# A minibinder against an actinomycete DNA-binding domain

The binder covered a largely helical surface on its target, the DNA-binding domain of a methylated-DNA-[protein]-cysteine S-methyltransferase family protein from Actinomycetes. This surface combined an alanine-rich patch, a neighbouring tryptophan and a border of charged side chains. The 71-residue binder faced it with its second and third helices, the loop between them and its tail.

Target sequence: MDEELLVERVLRAVECIPPGSVATYGDIAALVGAGPRRVGRIMSVAGAAVPWWRVVDARGTLGPWRRALEHWADEGIALNGRGDGCALAAHRVDPGALRAAYDGAVADLPAD

Starting binder: MSEEIERKLELVKEALKNGDKEKFLKYFEQMRKLMDQIPFNLSPEQREEKRKVRAEMIEVFAKFFEEENYQ

This is the structural model for those sequences.
């Protein structure tokens, strides 16, 4: 029960990230009330159905970064200096804006 | 959701069955884009329908990943 609700919350949080912006695993974790590692595991299992390329680590990258390159280019997200991730500082979604969108997106779900 | 999303899901499943990697990825990406365009002001019934489509997308991608050893 709680795991399925957490998965849904994570997926809805990711869907709230607008094109051209990214969030960290920690950003999503803070929204849903879980740890970043648990968010990462959920994304690895269930992330294919959402804009997974918009969720990155503190370096601006993620495991399947090669597959994210085309998505980042399509959305105007610049690469980091290493070329293996995005320029996180330039594209990170505003945490307050993400919180507001997330709260609306999960209003029909049970509170934890 | 829409007839177009349901049709894309059928195309994705057919591509997986036929082992057509290029068509699978093409149609899967098209379906993800359609899903990304769905607004947030959905009825409870529409939200449940979206959740079911997401679950099917996750399942077919897991099968594709297993066959291709994607990480």
């Amino acid at each position: 029960m709680d795991e399925e609700l957490l998965v849904e919350r994570v997926l809805r949080a990711v869907e709230c990230i607008p094109p051209g912006s990214v969030a960290t695993y920690g950003d999503i974790a803070a929204l849903v009330g879980a740890g970043p590692r648990r968010v990462g595991r959920i994304m690895s299992v269930a992330g294919a159905a959402v804009p997974w390329w918009r969720v990155v680590d503190a370096r601006g990258t993620l495991g399947p970064w090669r597959r994210a390159l085309e998505h980042w280019a399509d959305e105007g997200i610049a690469l980091n200096g290493r070329g293996d991730g995005c320029a996180l500082a330039a594209h990170r979604v505003d945490p307050g804006a993400l919180r507001a969108a997330y709260d609306g997106a999960v209003a029909d779900l049970p509170a934890d | 959701m829409s007839e177009e999303i349901e049709r894309k899901l059928e195309l994705v499943k057919e591509a997986l069955k036929n082992g057509d990697k290029e068509k699978f990825l093409k149609y899967f990406e098209q379906m993800r884009k359609l899903m990304d365009q769905i607004p947030f002001n959905l009825s409870p019934e529409q939200r449940e329908e979206k959740r079911k489509v997401r679950a099917e997308m996750i399942e077919v991608f897991a099968k594709f990943f297993e066959e291709e050893n994607y990480q």

In each round, edits were made to the parent sequence, meaning the best design up to that point, and the variant was compared with it. All structures and outcomes were computed, and none was measured.

## Helix 3 and the charged border

Round 1 combined R54V, I58L and Y70F. The binder's Arg54 had formed salt bridges with target Glu8 and Glu15 while resting against Leu11 and Ala49. Its Ile58 had touched target Ala46 and Ala49, and its Tyr70 target Arg67. Predicted affinity fell sharply, and the variant could not be placed reliably on the target. Losing two salt bridges was a plausible cause, although the three edits were not separated.

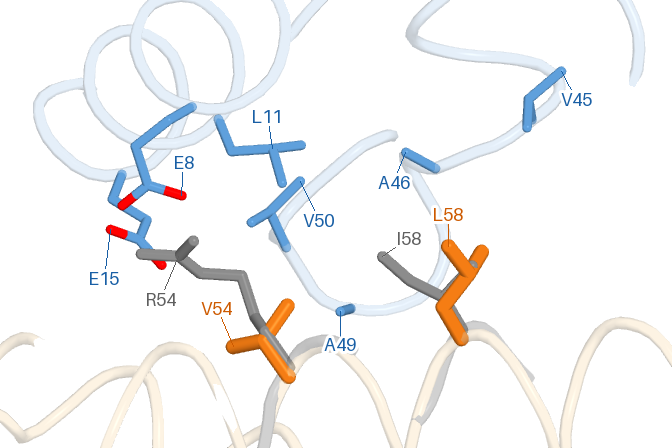
R54V and I58L laid onto the parent's pose near target Glu8, Glu15, Ala46 and Ala49, with old side chains gray, new ones orange and target residues blue. These views use one predicted model apiece and draw its polar contacts as dashes; the discussion ignores those that don't recur across predictions.

Round 2 made the edit R47K. The binder's Arg47 had paired with target Asp108 and hydrogen-bonded to the backbone of Ala105, close to the like charge of Arg12. The calculation favored the edit, and it entered the parent sequence. Lysine kept those interactions, added a hydrogen bond to the backbone of target Gly104 and lay against Arg12. Its slimmer tip may have fitted this spot better than arginine's broad guanidinium group.

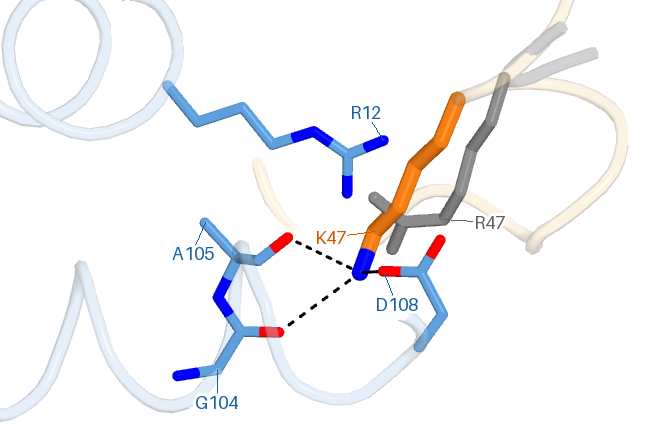
R47K beside target Arg12, Gly104, Ala105 and Asp108.

Round 3 brought together E29L, K47N and I58D. The binder's Glu29 had only grazed target His71, Lys47 had made the contacts just described, and Ile58 had covered target Ala46 and Ala49. The set was predicted to diminish binding greatly, and no dependable complex emerged. A carboxylate facing alanines and the loss of the bridge to target Asp108 could each have been costly, but their shares were unknown.

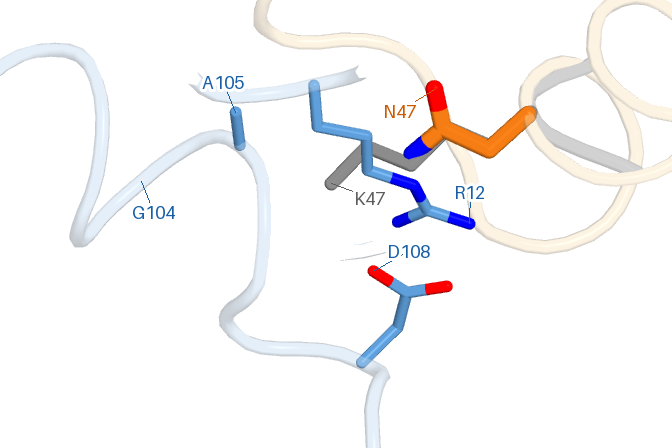
K47N laid onto the parent's pose, with target Arg12, Gly104, Ala105 and Asp108.

## Helix 2 and the tryptophan patch

Round 4 tested R32L. The binder's Arg32 had donated a hydrogen bond to the backbone of target Ala48 and leaned on Val50 and Trp53. Predicted affinity rose, and the edit was carried forward. Leucine gave up the hydrogen bond but touched target Ala49 as well as Val50 and Trp53. Nearby, binder Glu29 gained a hydrogen bond to target His71, and binder Lys33 a salt bridge to target Asp74, while contacts elsewhere with target Glu15 and Arg67 loosened. Either the nonpolar fit or these neighbouring gains may have helped in this sequence.

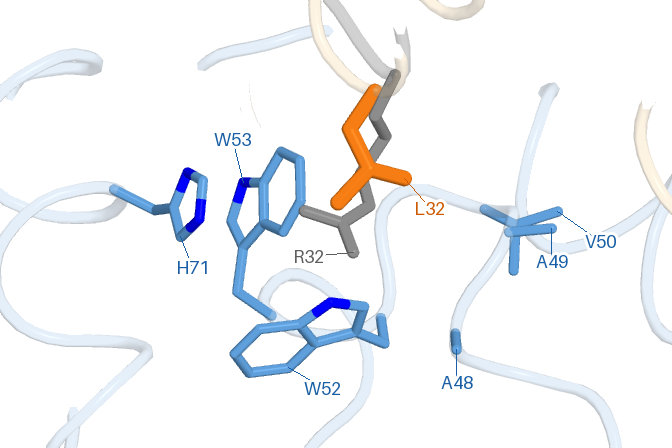
R32L among target Ala48, Ala49, Val50 and Trp53.

Round 5 applied L32M to that leucine, with its three nonpolar partners. The edit was disfavored by the calculation, so leucine stayed. Methionine retained only target Trp53, which suggested that its flexible, unbranched chain covered the patch less well.

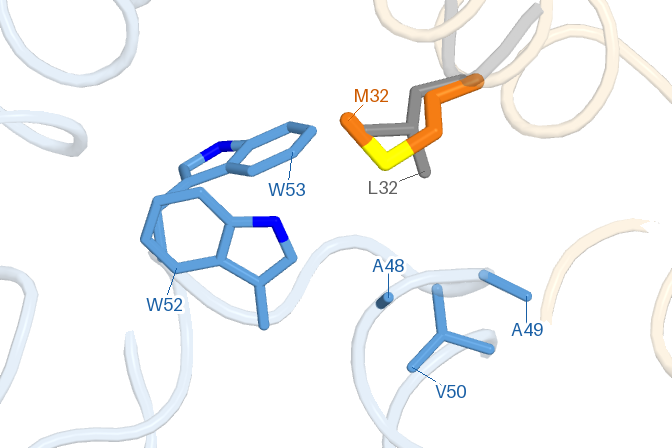
L32M with target Ala49, Val50 and Trp53.

Round 6 combined M31L, L32R and F65K. The binder's Met31 and Phe65 had made no lasting contact with the target, whereas Leu32 had sat on target Ala49, Val50 and Trp53. Together the edits were predicted to boost binding, and all three joined the parent sequence. Arg32 recovered its earlier contacts, Leu31 stayed off the target, and Lys65 just brushed target Ser44. These contacts did not explain the gain. Since arginine had fared worse than leucine in round 4, the other two edits may have acted through the binder's own packing, but neither was tried alone.

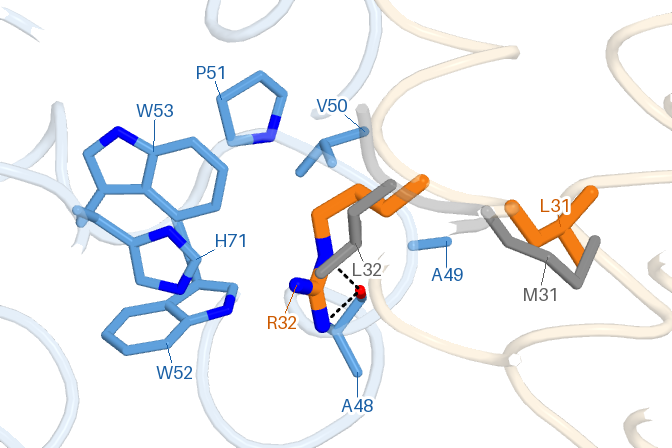
L32R and M31L, shown with target Ala48, Ala49, Val50 and Trp53.

## The end of helix 3 and the tail

Round 7 introduced F61Y where the binder's Phe61 had rested on target Ala48. Predicted affinity hardly moved, and the parent sequence was retained. Tyrosine kept the Ala48 contact and hydrogen-bonded to target Arg67, but the binder's Tyr70 and Gln71 lost their hold on that arginine. One route to Arg67 had apparently been traded for another.

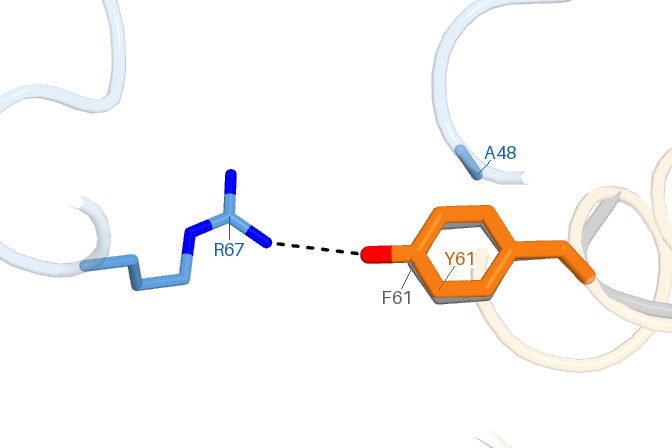
F61Y next to target Ala48 and Arg67.

In round 8, F61R replaced the same ring on target Ala48 with a charged side chain. The calculation showed no clear preference, and Phe61 remained. Arginine still touched Ala48, although it came near the positive charge of target Arg67, and the tail again let go. Covering this alanine did not seem to require an aromatic ring.

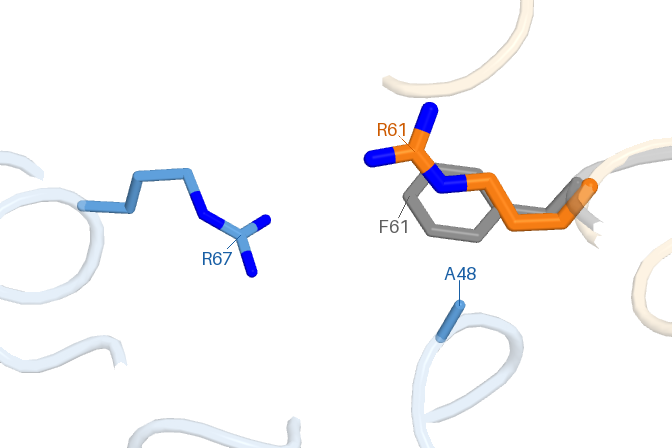
F61R next to target Ala48 and Arg67.

Round 9 made the tail edit Y70W. The binder's Tyr70 had both lain against target Arg67 and hydrogen-bonded to it. Predicted binding was essentially unchanged, and the edit was not kept. Tryptophan found no stable partner, while binder Ile58 regained a contact with target Ala49 that had lapsed in round 6. The tyrosine's contacts therefore probably contributed little.

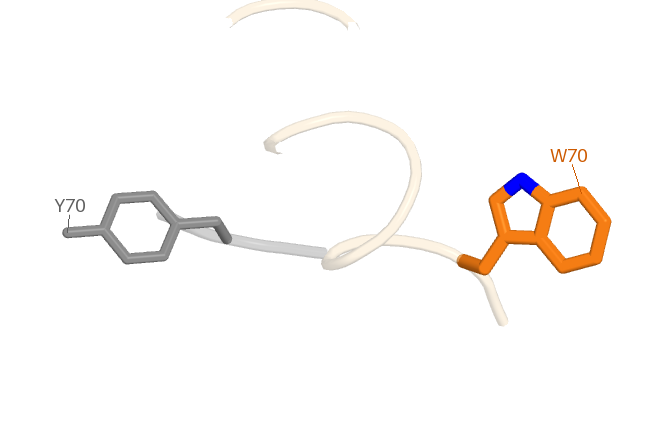
Y70W with the old binder laid onto the new pose and no target residue near enough to draw.

## In and around the alanine patch

Round 10 tested R54I alone. The binder's Arg54 had bridged target Glu8 and Glu15, with its stalk along Leu11, Glu15 and Ala49. The calculation strongly disfavored the edit and gave no trustworthy binding pose. Isoleucine offered nonpolar surface but neither the reach nor the charge to engage two glutamates, which was the likely problem.

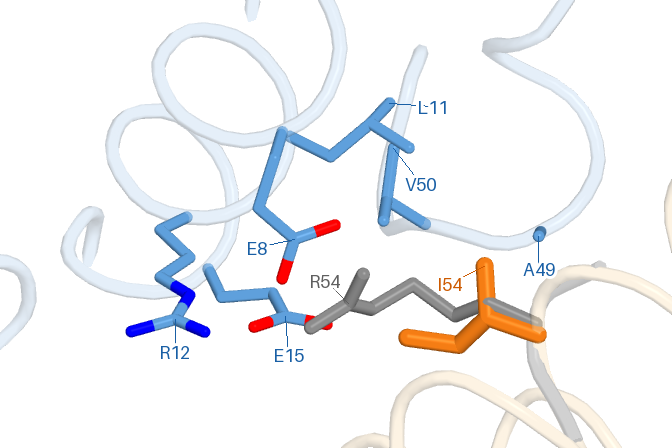
R54I laid onto the parent's pose among target Glu8, Leu11, Glu15 and Ala49.

Round 11 made the edit M57V at a binder methionine that had touched target Ala49. Predicted affinity fell steeply, and methionine was retained. Valine still touched Ala49, so the contacts alone did not account for the drop. A short, β-branched residue may have filled the space less fully or destabilized the helix.

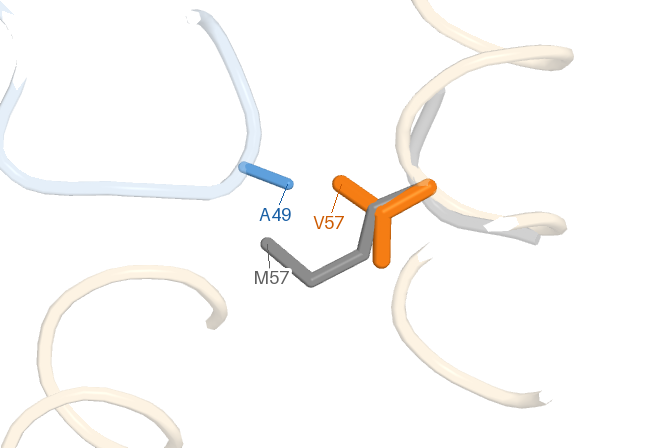
M57V against target Ala49.

Round 12 tried R51K, where the binder's Arg51 had lain against target Glu8. The variant came out about level with the parent sequence in predicted binding and was set aside. Lysine kept that contact and added a salt bridge to target Glu4. Ion pairs open to water often yield little net energy, which may have been the case here.

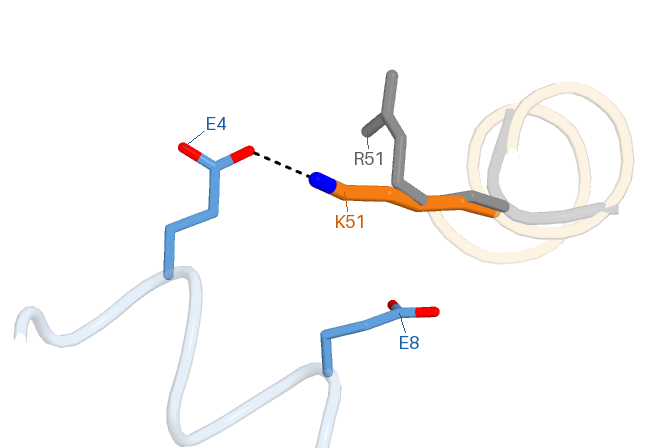
R51K with target Glu4 and Glu8.

Round 13 returned to helix 2 with R32V. The binder's Arg32 had bonded to the backbone of target Ala48 and touched Val50 and Trp53. Predicted affinity held steady, and arginine stayed. Valine reached the same three target residues that leucine had. Binder Glu29 and Lys33 gained salt bridges to target Arg67 and Asp74, respectively, while the tail released Arg67. Gains and losses may have cancelled, and touching target Ala49 was evidently no guarantee of improvement.

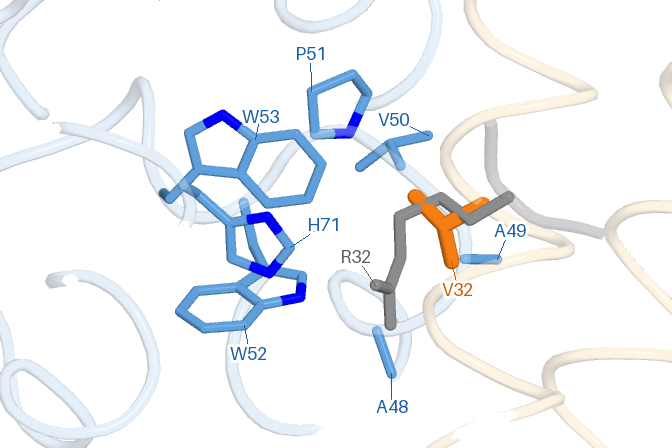
R32V among target Ala48, Ala49, Val50 and Trp53.

Round 14 combined F28Y, R54T and F61L. Both binder phenylalanines had rested on target Ala48, and its Arg54 had linked target Glu8 and Glu15. The combination was predicted to diminish binding severely, leaving the binder's position uncertain. In light of round 10, removing the arginine could have been sufficient, though the other edits may have contributed.

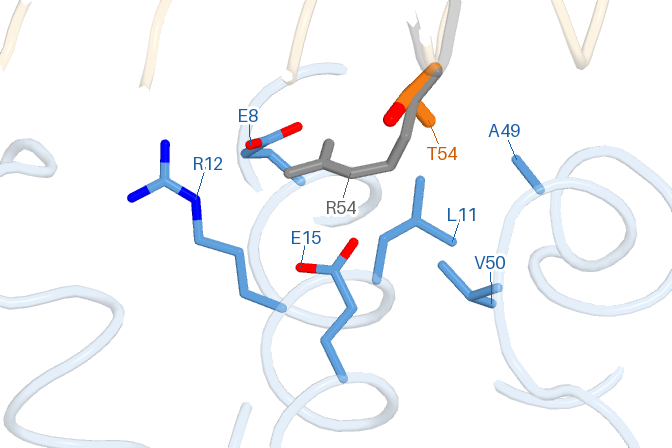
R54T laid onto the parent's pose near target Glu8, Leu11, Glu15 and Ala49.

## The connecting loop and the surrounding charges

Round 15 made the loop edit F40L. The binder's Phe40 had touched target Glu15, Cys16 and Ala105 in the starting design, but in the parent sequence it only skimmed Glu15. The edit was predicted to boost binding and was adopted. Leucine settled against target Cys16, and binder Lys47 gained packing against target Ala105, although binder Asp36 came near the like charge of target Glu75. The smaller side chain perhaps let the loop seat more closely.

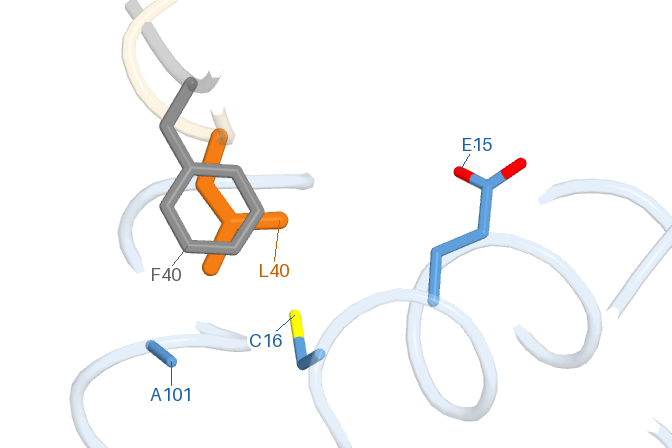
F40L with target Glu15, Cys16 and Ala101.

Round 16 joined D36R, K47R and Y70F. The binder's Asp36 had touched target Pro51 and formed a salt bridge with the target's own Arg54. Binder Lys47 had engaged target Arg12, Gly104, Ala105 and Asp108, and binder Tyr70 had bonded to target Arg67. Predicted affinity fell, and none of the edits was kept. Arg36 touched target Pro51 and Trp53 but put a positive charge beside target Arg54. Arg47 lost the Gly104 bond and the packing against Arg12, Phe70 lost its hydrogen bond, and binder Leu40 left target Cys16. Charge repulsion and the undoing of round 2 were both plausible contributors.

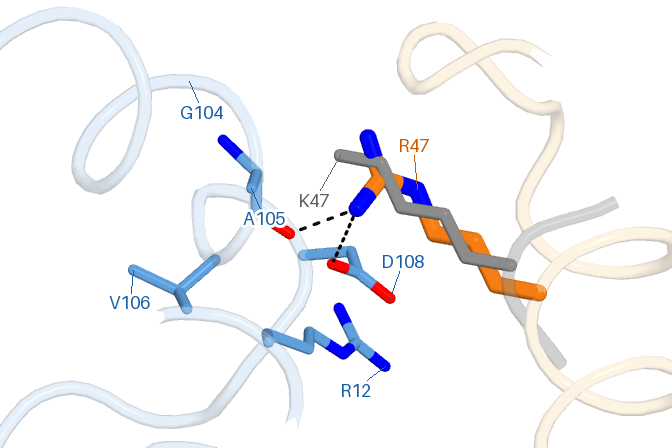
K47R beside target Arg12, Gly104, Ala105 and Asp108.

Round 17 tested K47H at the binder lysine that had bridged to target Asp108, bonded to the backbone of Gly104 and Ala105, and lain along Arg12. The calculation rated the two about equally, so lysine remained. Histidine lost the bridge and the backbone bonds, but it hydrogen-bonded to target Arg12 and touched both Arg12 and Asp108. Being mostly neutral, it may have compensated by easing repulsion from that arginine.

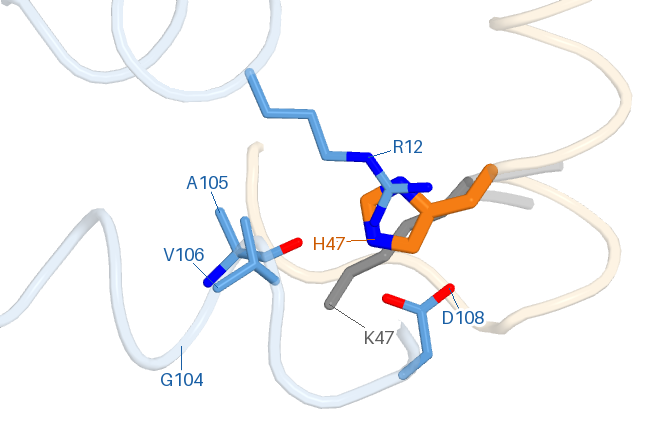
K47H beside target Arg12, Gly104, Ala105 and Asp108.

Round 18 made the edit R54A at the binder arginine that had paired with target Glu8 and Glu15 and covered Leu11 and Ala49. It was heavily disfavored by the calculation, and no convincing bound arrangement was found. A methyl group could presumably replace neither the salt bridges nor the long stalk's packing.

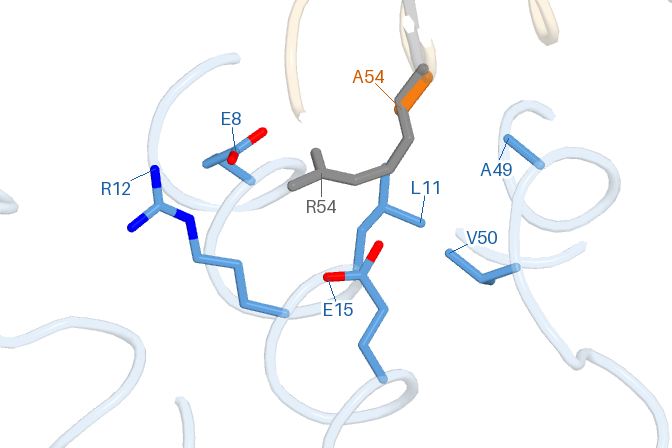
R54A laid onto the parent's pose with target Glu8, Leu11, Glu15 and Ala49.

## The interface as a whole

The best design was the one from round 15. It differed from the start by M31L, F40L, R47K and F65K, had a confidently modelled interface, and ranked far above the start in predicted binding.

Best binder: MSEEIERKLELVKEALKNGDKEKFLKYFEQLRKLMDQIPLNLSPEQKEEKRKVRAEMIEVFAKFKEEENYQ

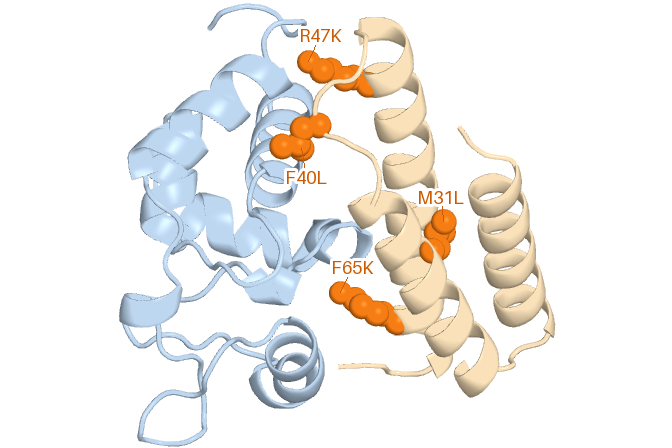
The whole final complex, with the target pale blue, the binder pale orange and side chains that differ from the start as orange spheres.

Above all, the predictions favored arginine at binder position 54, reaching target Glu8 and Glu15, and methionine at 57, over target Ala49. They preferred leucine to phenylalanine at binder position 40, beside target Cys16. At position 47, lysine outperformed arginine and histidine matched lysine, with both preferred residues lying against target Arg12. Position 32 accommodated arginine, leucine or valine, each of which covered both target Val50 and Trp53. Binder Leu31 and Lys65 were favored only as part of a group, and the case for an acidic residue at 36 and a nonpolar one at 58 likewise rested on combined edits.

Binder positions 51, 61 and 70 tolerated the single edits tried, and new polar contacts there brought no predicted gain. The calculations argued against methionine at 32, strongly against valine at 57, and most consistently against any short, uncharged side chain at 54.